# Mutations in a nanobody designed against ComEA

The target was competence protein ComEA from Marinobacter.

Target sequence: MKKTRQFFTSLALILSLFPVTAQVWAEEPAQQEASVVNINTATAAELAVLDGIGESKALAIVADRNANGPFESEDDLTRVRGIGDATVESNRNRITTR

Starting nanobody, numbered sequentially rather than by an antibody scheme: QVQLQESGGGLVQAGGSLRLSCTTSGRTFDIEVLSWFRQAPGEEREFVGAILPSSGVTDYADSVKGRFTISRDNAKNTFYLQMNSLKTEDTAVYYCAAPLPSGVSPVGGASYWGQGTQVTVSS

Co-folded model of the target and the binder:
Amino acid sequence: MKKTRQFFTSLALILSLFPVTAQVWAEEPAQQEASVVNINTATAAELAVLDGIGESKALAIVADRNANGPFESEDDLTRVRGIGDATVESNRNRITTR
Amino acid sequence: QVQLQESGGGLVQAGGSLRLSCTTSGRTFDIEVLSWFRQAPGEEREFVGAILPSSGVTDYADSVKGRFTISRDNAKNTFYLQMNSLKTEDTAVYYCAAPLPSGVSPVGGASYWGQGTQVTVSS
């Protein structure tokens, strides 16, 4: 009875013949789309990566939304001191309220 | 849970100075933003200024810029509002506020607030 040796050989060949195809899906860390910043939940650090928004304006955003409630739209960001339409437009595809 | 307590208010003459304190206690996380607001009788609450404690970056309302300064003590449990060149228009109850942790509220608009401290600037 030599079925045990054939069984181990077959398992080894099957394992060696299944290269990386399943691993390709699991090993692609760059599958995520460009991150979109939720202006209602993002931290000041996360907001500060937006164009024309540094730590000072990020601070103003957090302070405003905590005092006056969530932004109802991305355009509502202009209620924040120092943030105008140009800043909102330059970030429009990188921000969301939801 | 964070608790905030303002102190240091009082009566001061115009042109004078006063330093307010905001002491934090309880389950103190790193407070991301500490803000100061004020409210005069019959008026809406007004933003005064804020600080990012992690970097020390500050922001101020135009009405107080150059006169008021926000800082933090070395023990990191007290924030200060230094008010210089005070005007009668600065008369108000002053509050400090910090945002709720993100896991407590779904979206902003809620903060921890102190009870307030009265500042009265006489002419």

All structures and binding outcomes were computed predictions, not measurements.

1. Mutating serine 55 to histidine, aspartate 59 to tyrosine and proline 99 to glutamine weakened predicted binding. Binder Asp59, in CDR2, had rested against target Leu59 and formed a salt bridge with target Arg81, which neutral tyrosine cannot do. The mutant could not be placed reliably, and the starting nanobody remained the parent sequence.

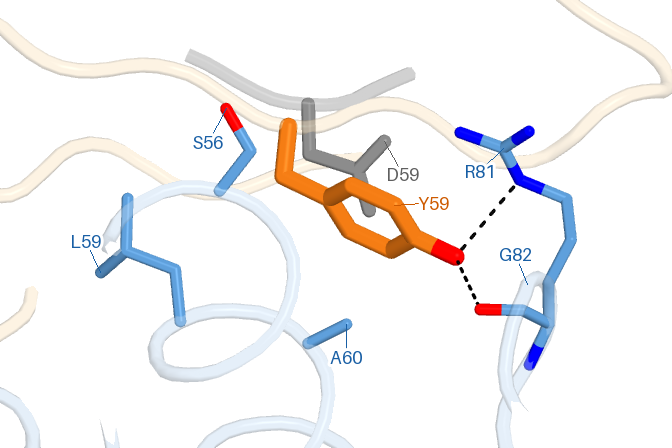
Aspartate 59 (gray) to tyrosine (orange), with target Leu59 and Arg81 in blue. Throughout, dashed lines are the polar contacts of just the one model drawn; only those that persist from model to model count as bonds in the text.

2. The mutant with glutamate 32 to arginine and proline 99 to valine was predicted to bind far less strongly. Binder Glu32, in CDR1, had contacted target Thr43 and Ala44 and hydrogen-bonded to the latter's backbone. Charge reversal may have disrupted this, although the new contacts were uncertain.

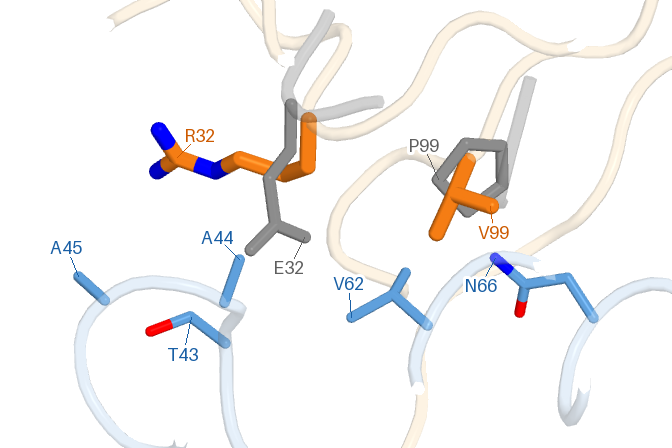
Glutamate 32 to arginine and proline 99 to valine, overlaid on the parent pose near target Thr43, Ala44 and Asn66.

3. With alanine 50 to serine, proline 99 to alanine and serine 111 to glycine, the binder's modelled hold tightened. Ser50 kept the contact with target Leu59, and Ala99 settled against target Asn66, which proline had only grazed. Gly111 lost a hydrogen bond to that residue's backbone, and binder Lys65 approached the similarly charged target Arg81. Closer packing perhaps outweighed these costs. This mutant became the parent sequence.

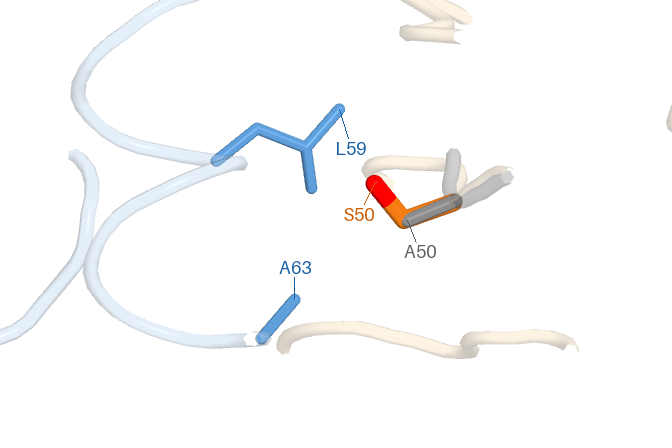
Alanine 50 to serine, with target Leu59 and Ala63.

4. Mutating glutamate 32 to tryptophan, serine 35 to isoleucine and serine 105 to aspartate greatly weakened predicted binding. No dependable arrangement emerged. Binder Ser35 and Ser105 had made little or no contact, so losing the hydrogen bond between Glu32 and target Ala44 was a plausible cause.

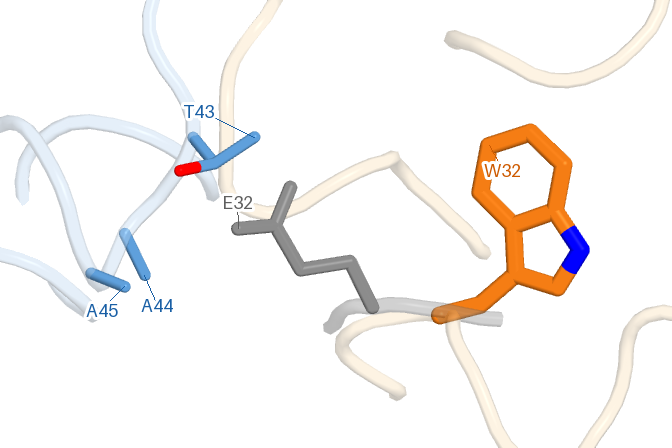
Glutamate 32 to tryptophan, overlaid on the parent pose near target Thr43 and Ala44.

5. The mutant with valine 57 to threonine and aspartate 59 to serine was expected to bind far less strongly. Its placement was uncertain. Threonine added polarity where valine had lain against target Glu55, and short, neutral serine could not replace the salt bridge to target Arg81.

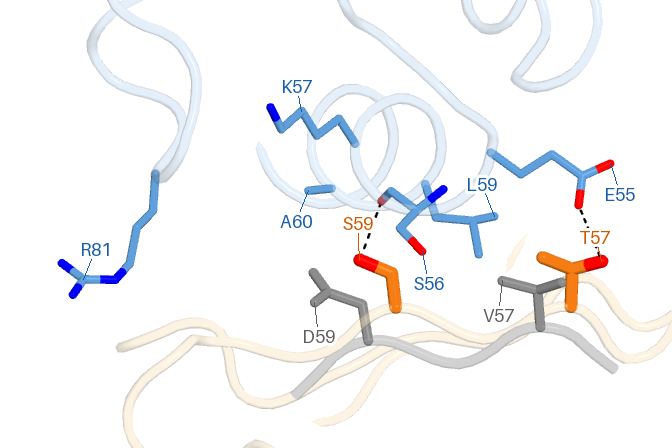
Aspartate 59 to serine and valine 57 to threonine, with target Glu55, Leu59 and Arg81.

6. With isoleucine 51 to leucine, leucine 52 to phenylalanine and alanine 98 to tryptophan, the computed hold loosened sharply. Binder Leu52 had fitted against target Glu55 and Leu59, while the other two made marginal contacts. The larger rings may have crowded the interface or the nanobody itself, but no reliable structure showed this.

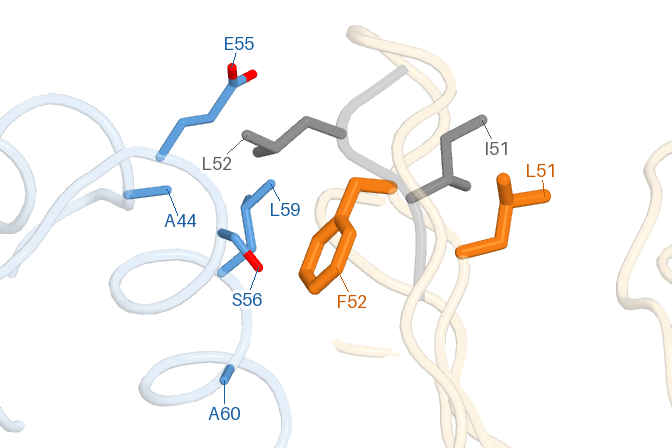
Leucine 52 to phenylalanine and isoleucine 51 to leucine, with target Glu55 and Leu59.

7. Mutating glutamate 32 to alanine and proline 106 to histidine greatly weakened predicted binding. The complex was poorly defined. Binder Pro106 had made no consistent contact, which cast suspicion on alanine, whose side chain cannot hydrogen-bond to target Ala44.

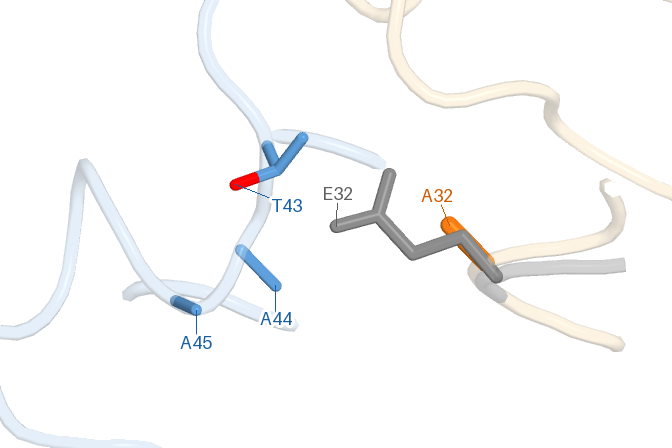
Glutamate 32 to alanine, overlaid on the parent pose near target Thr43 and Ala44.

8. The mutant with serine 55 to leucine and aspartate 59 to isoleucine was predicted to bind less strongly. Ile59 packed against target Ser56, Leu59 and Ala60 but lost the bridge to Arg81. Binder Leu55 only brushed target Glu55, to which serine had hydrogen-bonded in the parent sequence. Broader packing apparently did not repay these polar losses.

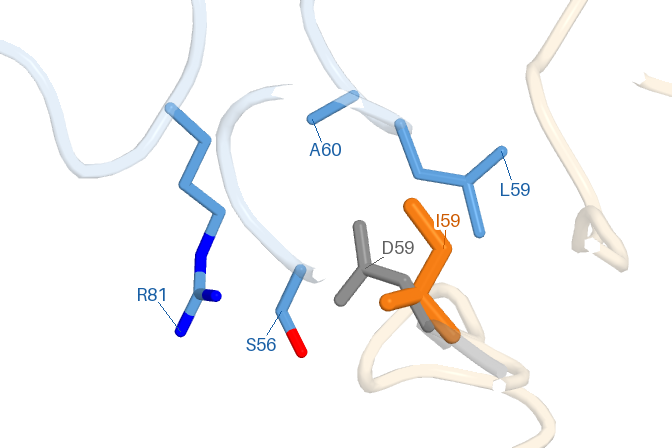
Aspartate 59 to isoleucine, with target Ser56, Leu59, Ala60 and Arg81.

9. With alanine 99 to threonine and glycine 111 to serine, the modelled hold loosened. Branched threonine may have fitted against target Asn66 less well than alanine, or serine may have restricted CDR3. The structure was too uncertain to distinguish these explanations.

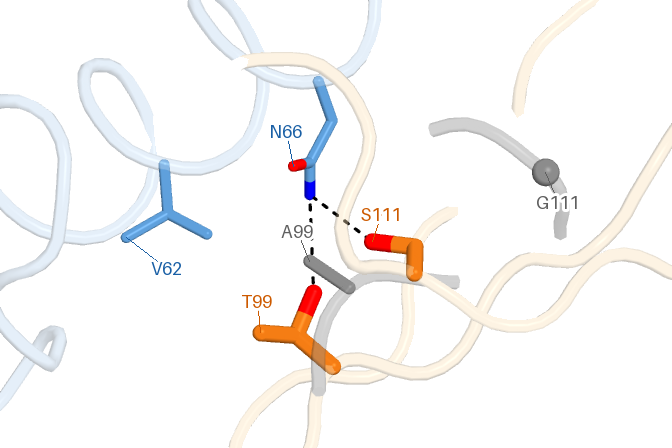
Alanine 99 to threonine and glycine 111 to serine, with target Val62 and Asn66.

10. Mutating aspartate 59 to glutamine and proline 106 to serine greatly weakened predicted binding. No clear binding mode was found. Glutamine retained polarity without charge, suggesting that target Arg81 favored an acidic partner, although removing proline could also have altered CDR3.

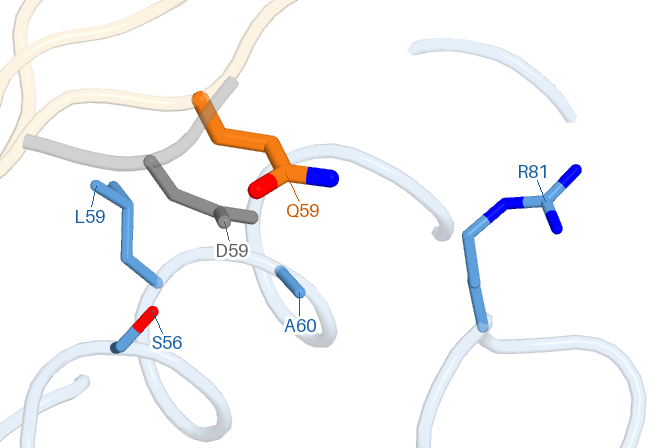
Aspartate 59 to glutamine, with target Leu59 and Arg81.

11. The mutant with glutamate 32 to glutamine, valine 107 to tryptophan and glycine 109 to asparagine was expected to bind less strongly. Its contacts were unresolved. Glutamine may have been a poorer hydrogen-bond acceptor for the target Ala44 backbone, while the other mutations added bulk where CDR3 had skimmed target Pro70 and Asn66.

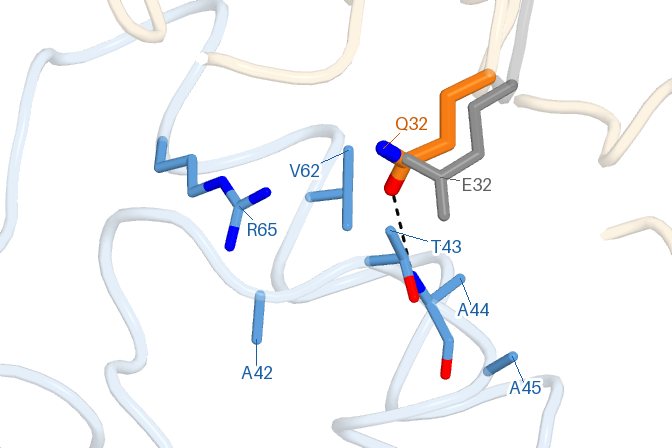
Glutamate 32 to glutamine, with target Thr43, Ala44 and Ala45.

12. With leucine 52 to threonine, serine 105 to proline and glycine 108 to glutamine, the computed hold loosened markedly. Threonine offered less nonpolar surface to target Leu59, and the other mutations could have reshaped CDR3. Without a trustworthy structure, neither explanation was established.

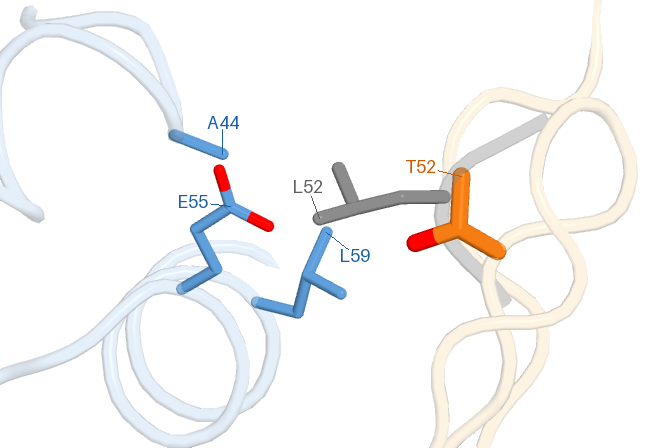
Leucine 52 to threonine, with target Glu55 and Leu59.

13. Mutating alanine 99 to aspartate and glycine 108 to glutamine greatly weakened predicted binding. Aspartate may have buried a charge where alanine had met target Asn66, while glutamine replaced a flexible residue near target Pro70. The mutant's orientation remained uncertain.

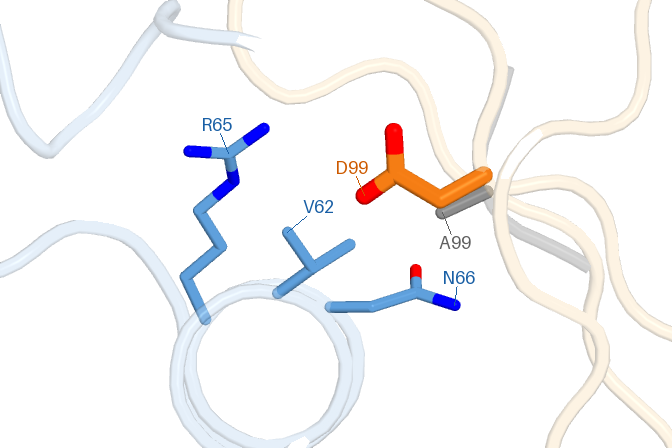
Alanine 99 to aspartate, with target Val62, Arg65 and Asn66.

14. The mutant with isoleucine 51 to arginine, aspartate 59 to arginine and alanine 110 to serine was predicted to bind far less strongly. It could not be positioned reliably. Binder Arg59 presumably repelled target Arg81, and a charge at the normally inward-facing position 51 may have disturbed CDR2.

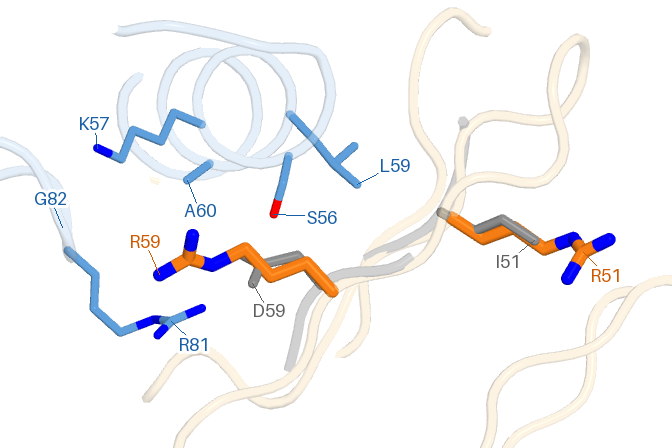
Aspartate 59 and isoleucine 51 to arginine, overlaid on the parent pose near target Leu59 and Arg81.

15. With serine 102 to proline and glycine 103 to arginine, the modelled hold tightened greatly. These CDR3 positions had scarcely engaged the target. Both now packed against target Thr41, and Arg103 formed a salt bridge with target Glu46. Proline may also have steadied the loop, although the two contributions were not separated. This mutant became the parent sequence.

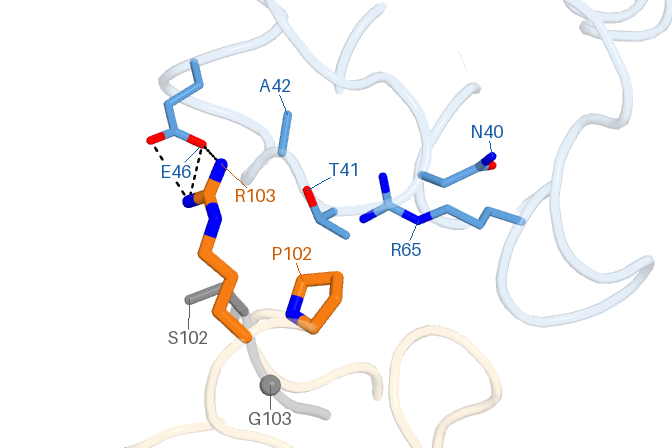
Serine 102 to proline and glycine 103 to arginine, with target Thr41 and Glu46.

16. Mutating glutamate 32 to leucine and threonine 58 to histidine greatly weakened predicted binding. Leucine's side chain could not keep the hydrogen bond to target Ala44, and histidine added bulk near target Ser56 and Leu59. Either could have contributed, as no dependable complex emerged.

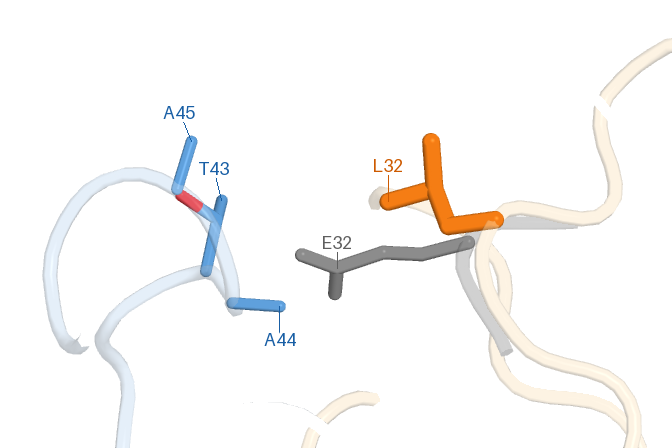
Glutamate 32 to leucine, with target Thr43 and Ala44.

17. The mutant with serine 35 to valine and arginine 103 to glutamine was expected to bind far less strongly. Its geometry was uncertain. Glutamine removed the charge that had paired with target Glu46, a likely cost, though valine might also have fitted poorly near target Ala63.

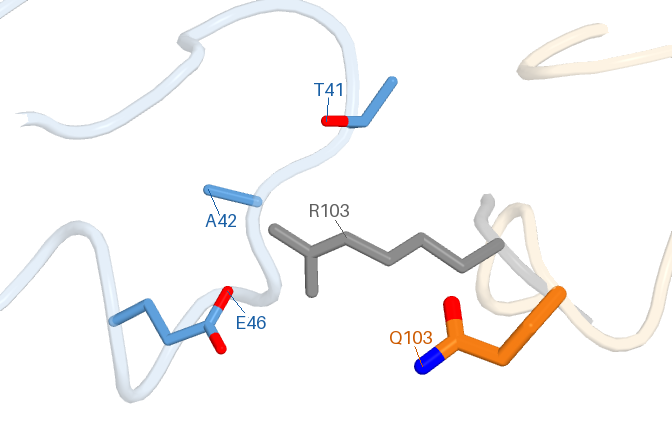
Arginine 103 to glutamine, with target Thr41 and Glu46.

18. With serine 50 to alanine, valine 104 to tyrosine and glycine 111 to serine, the computed hold loosened sharply. Ala50 still met target Leu59, and Tyr104, like valine, made no lasting contact. Ser111 hydrogen-bonded to target Asn66, as the glycine backbone had in this parent, and binder Val57 gained contact with target Ser56. These contacts did not explain the loss.

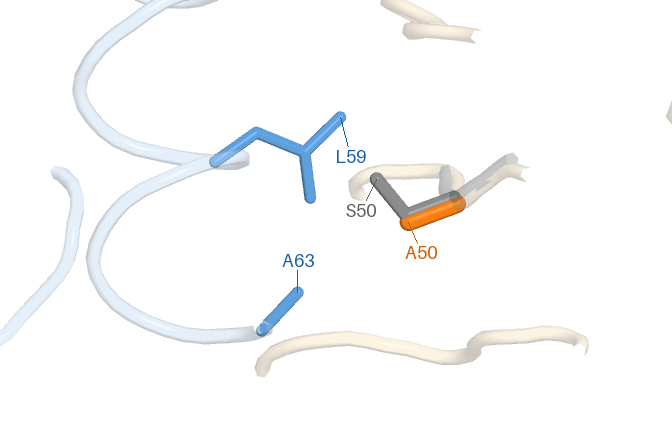
Serine 50 to alanine, with target Leu59 and Ala63.

The best design was mutant 15, which combined Ser50, Ala99 and Gly111 with Pro102 and Arg103. It was predicted to bind far more strongly than the starting nanobody, with moderate confidence in its interface.

Final sequence: QVQLQESGGGLVQAGGSLRLSCTTSGRTFDIEVLSWFRQAPGEEREFVGSILPSSGVTDYADSVKGRFTISRDNAKNTFYLQMNSLKTEDTAVYYCAAALPPRVSPVGGAGYWGQGTQVTVSS

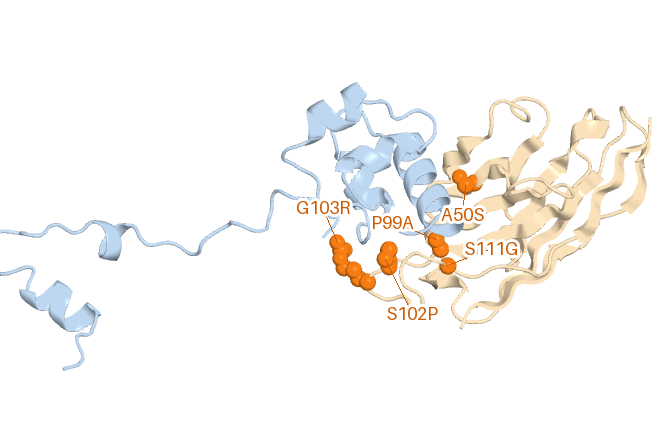
The final complex, with the target pale blue, the binder pale orange and side chains differing from the start as orange spheres.

Overall, the predictions favored a largely nonpolar center flanked by charged contacts. Binder Val33, Phe37, Phe47, Leu52 and Trp113 covered the helical face bearing target Leu59, Val62, Ala63 and Ala67. Around it, the preferred binder residues were Glu32 at the target Ala44 backbone, Asp59 (joined by Asp62) opposite target Arg81, and Pro102 with Arg103 reaching target Thr41 and Glu46. Small residues at binder positions 50, 99 and 111 were favored together.

The predictions argued against removing the charges at binder positions 32, 59 and 103, making Leu52 aromatic or small and polar, or enlarging Ser35, Ala99 or Gly111. Because every mutant combined mutations, these preferences for individual positions remained inferences.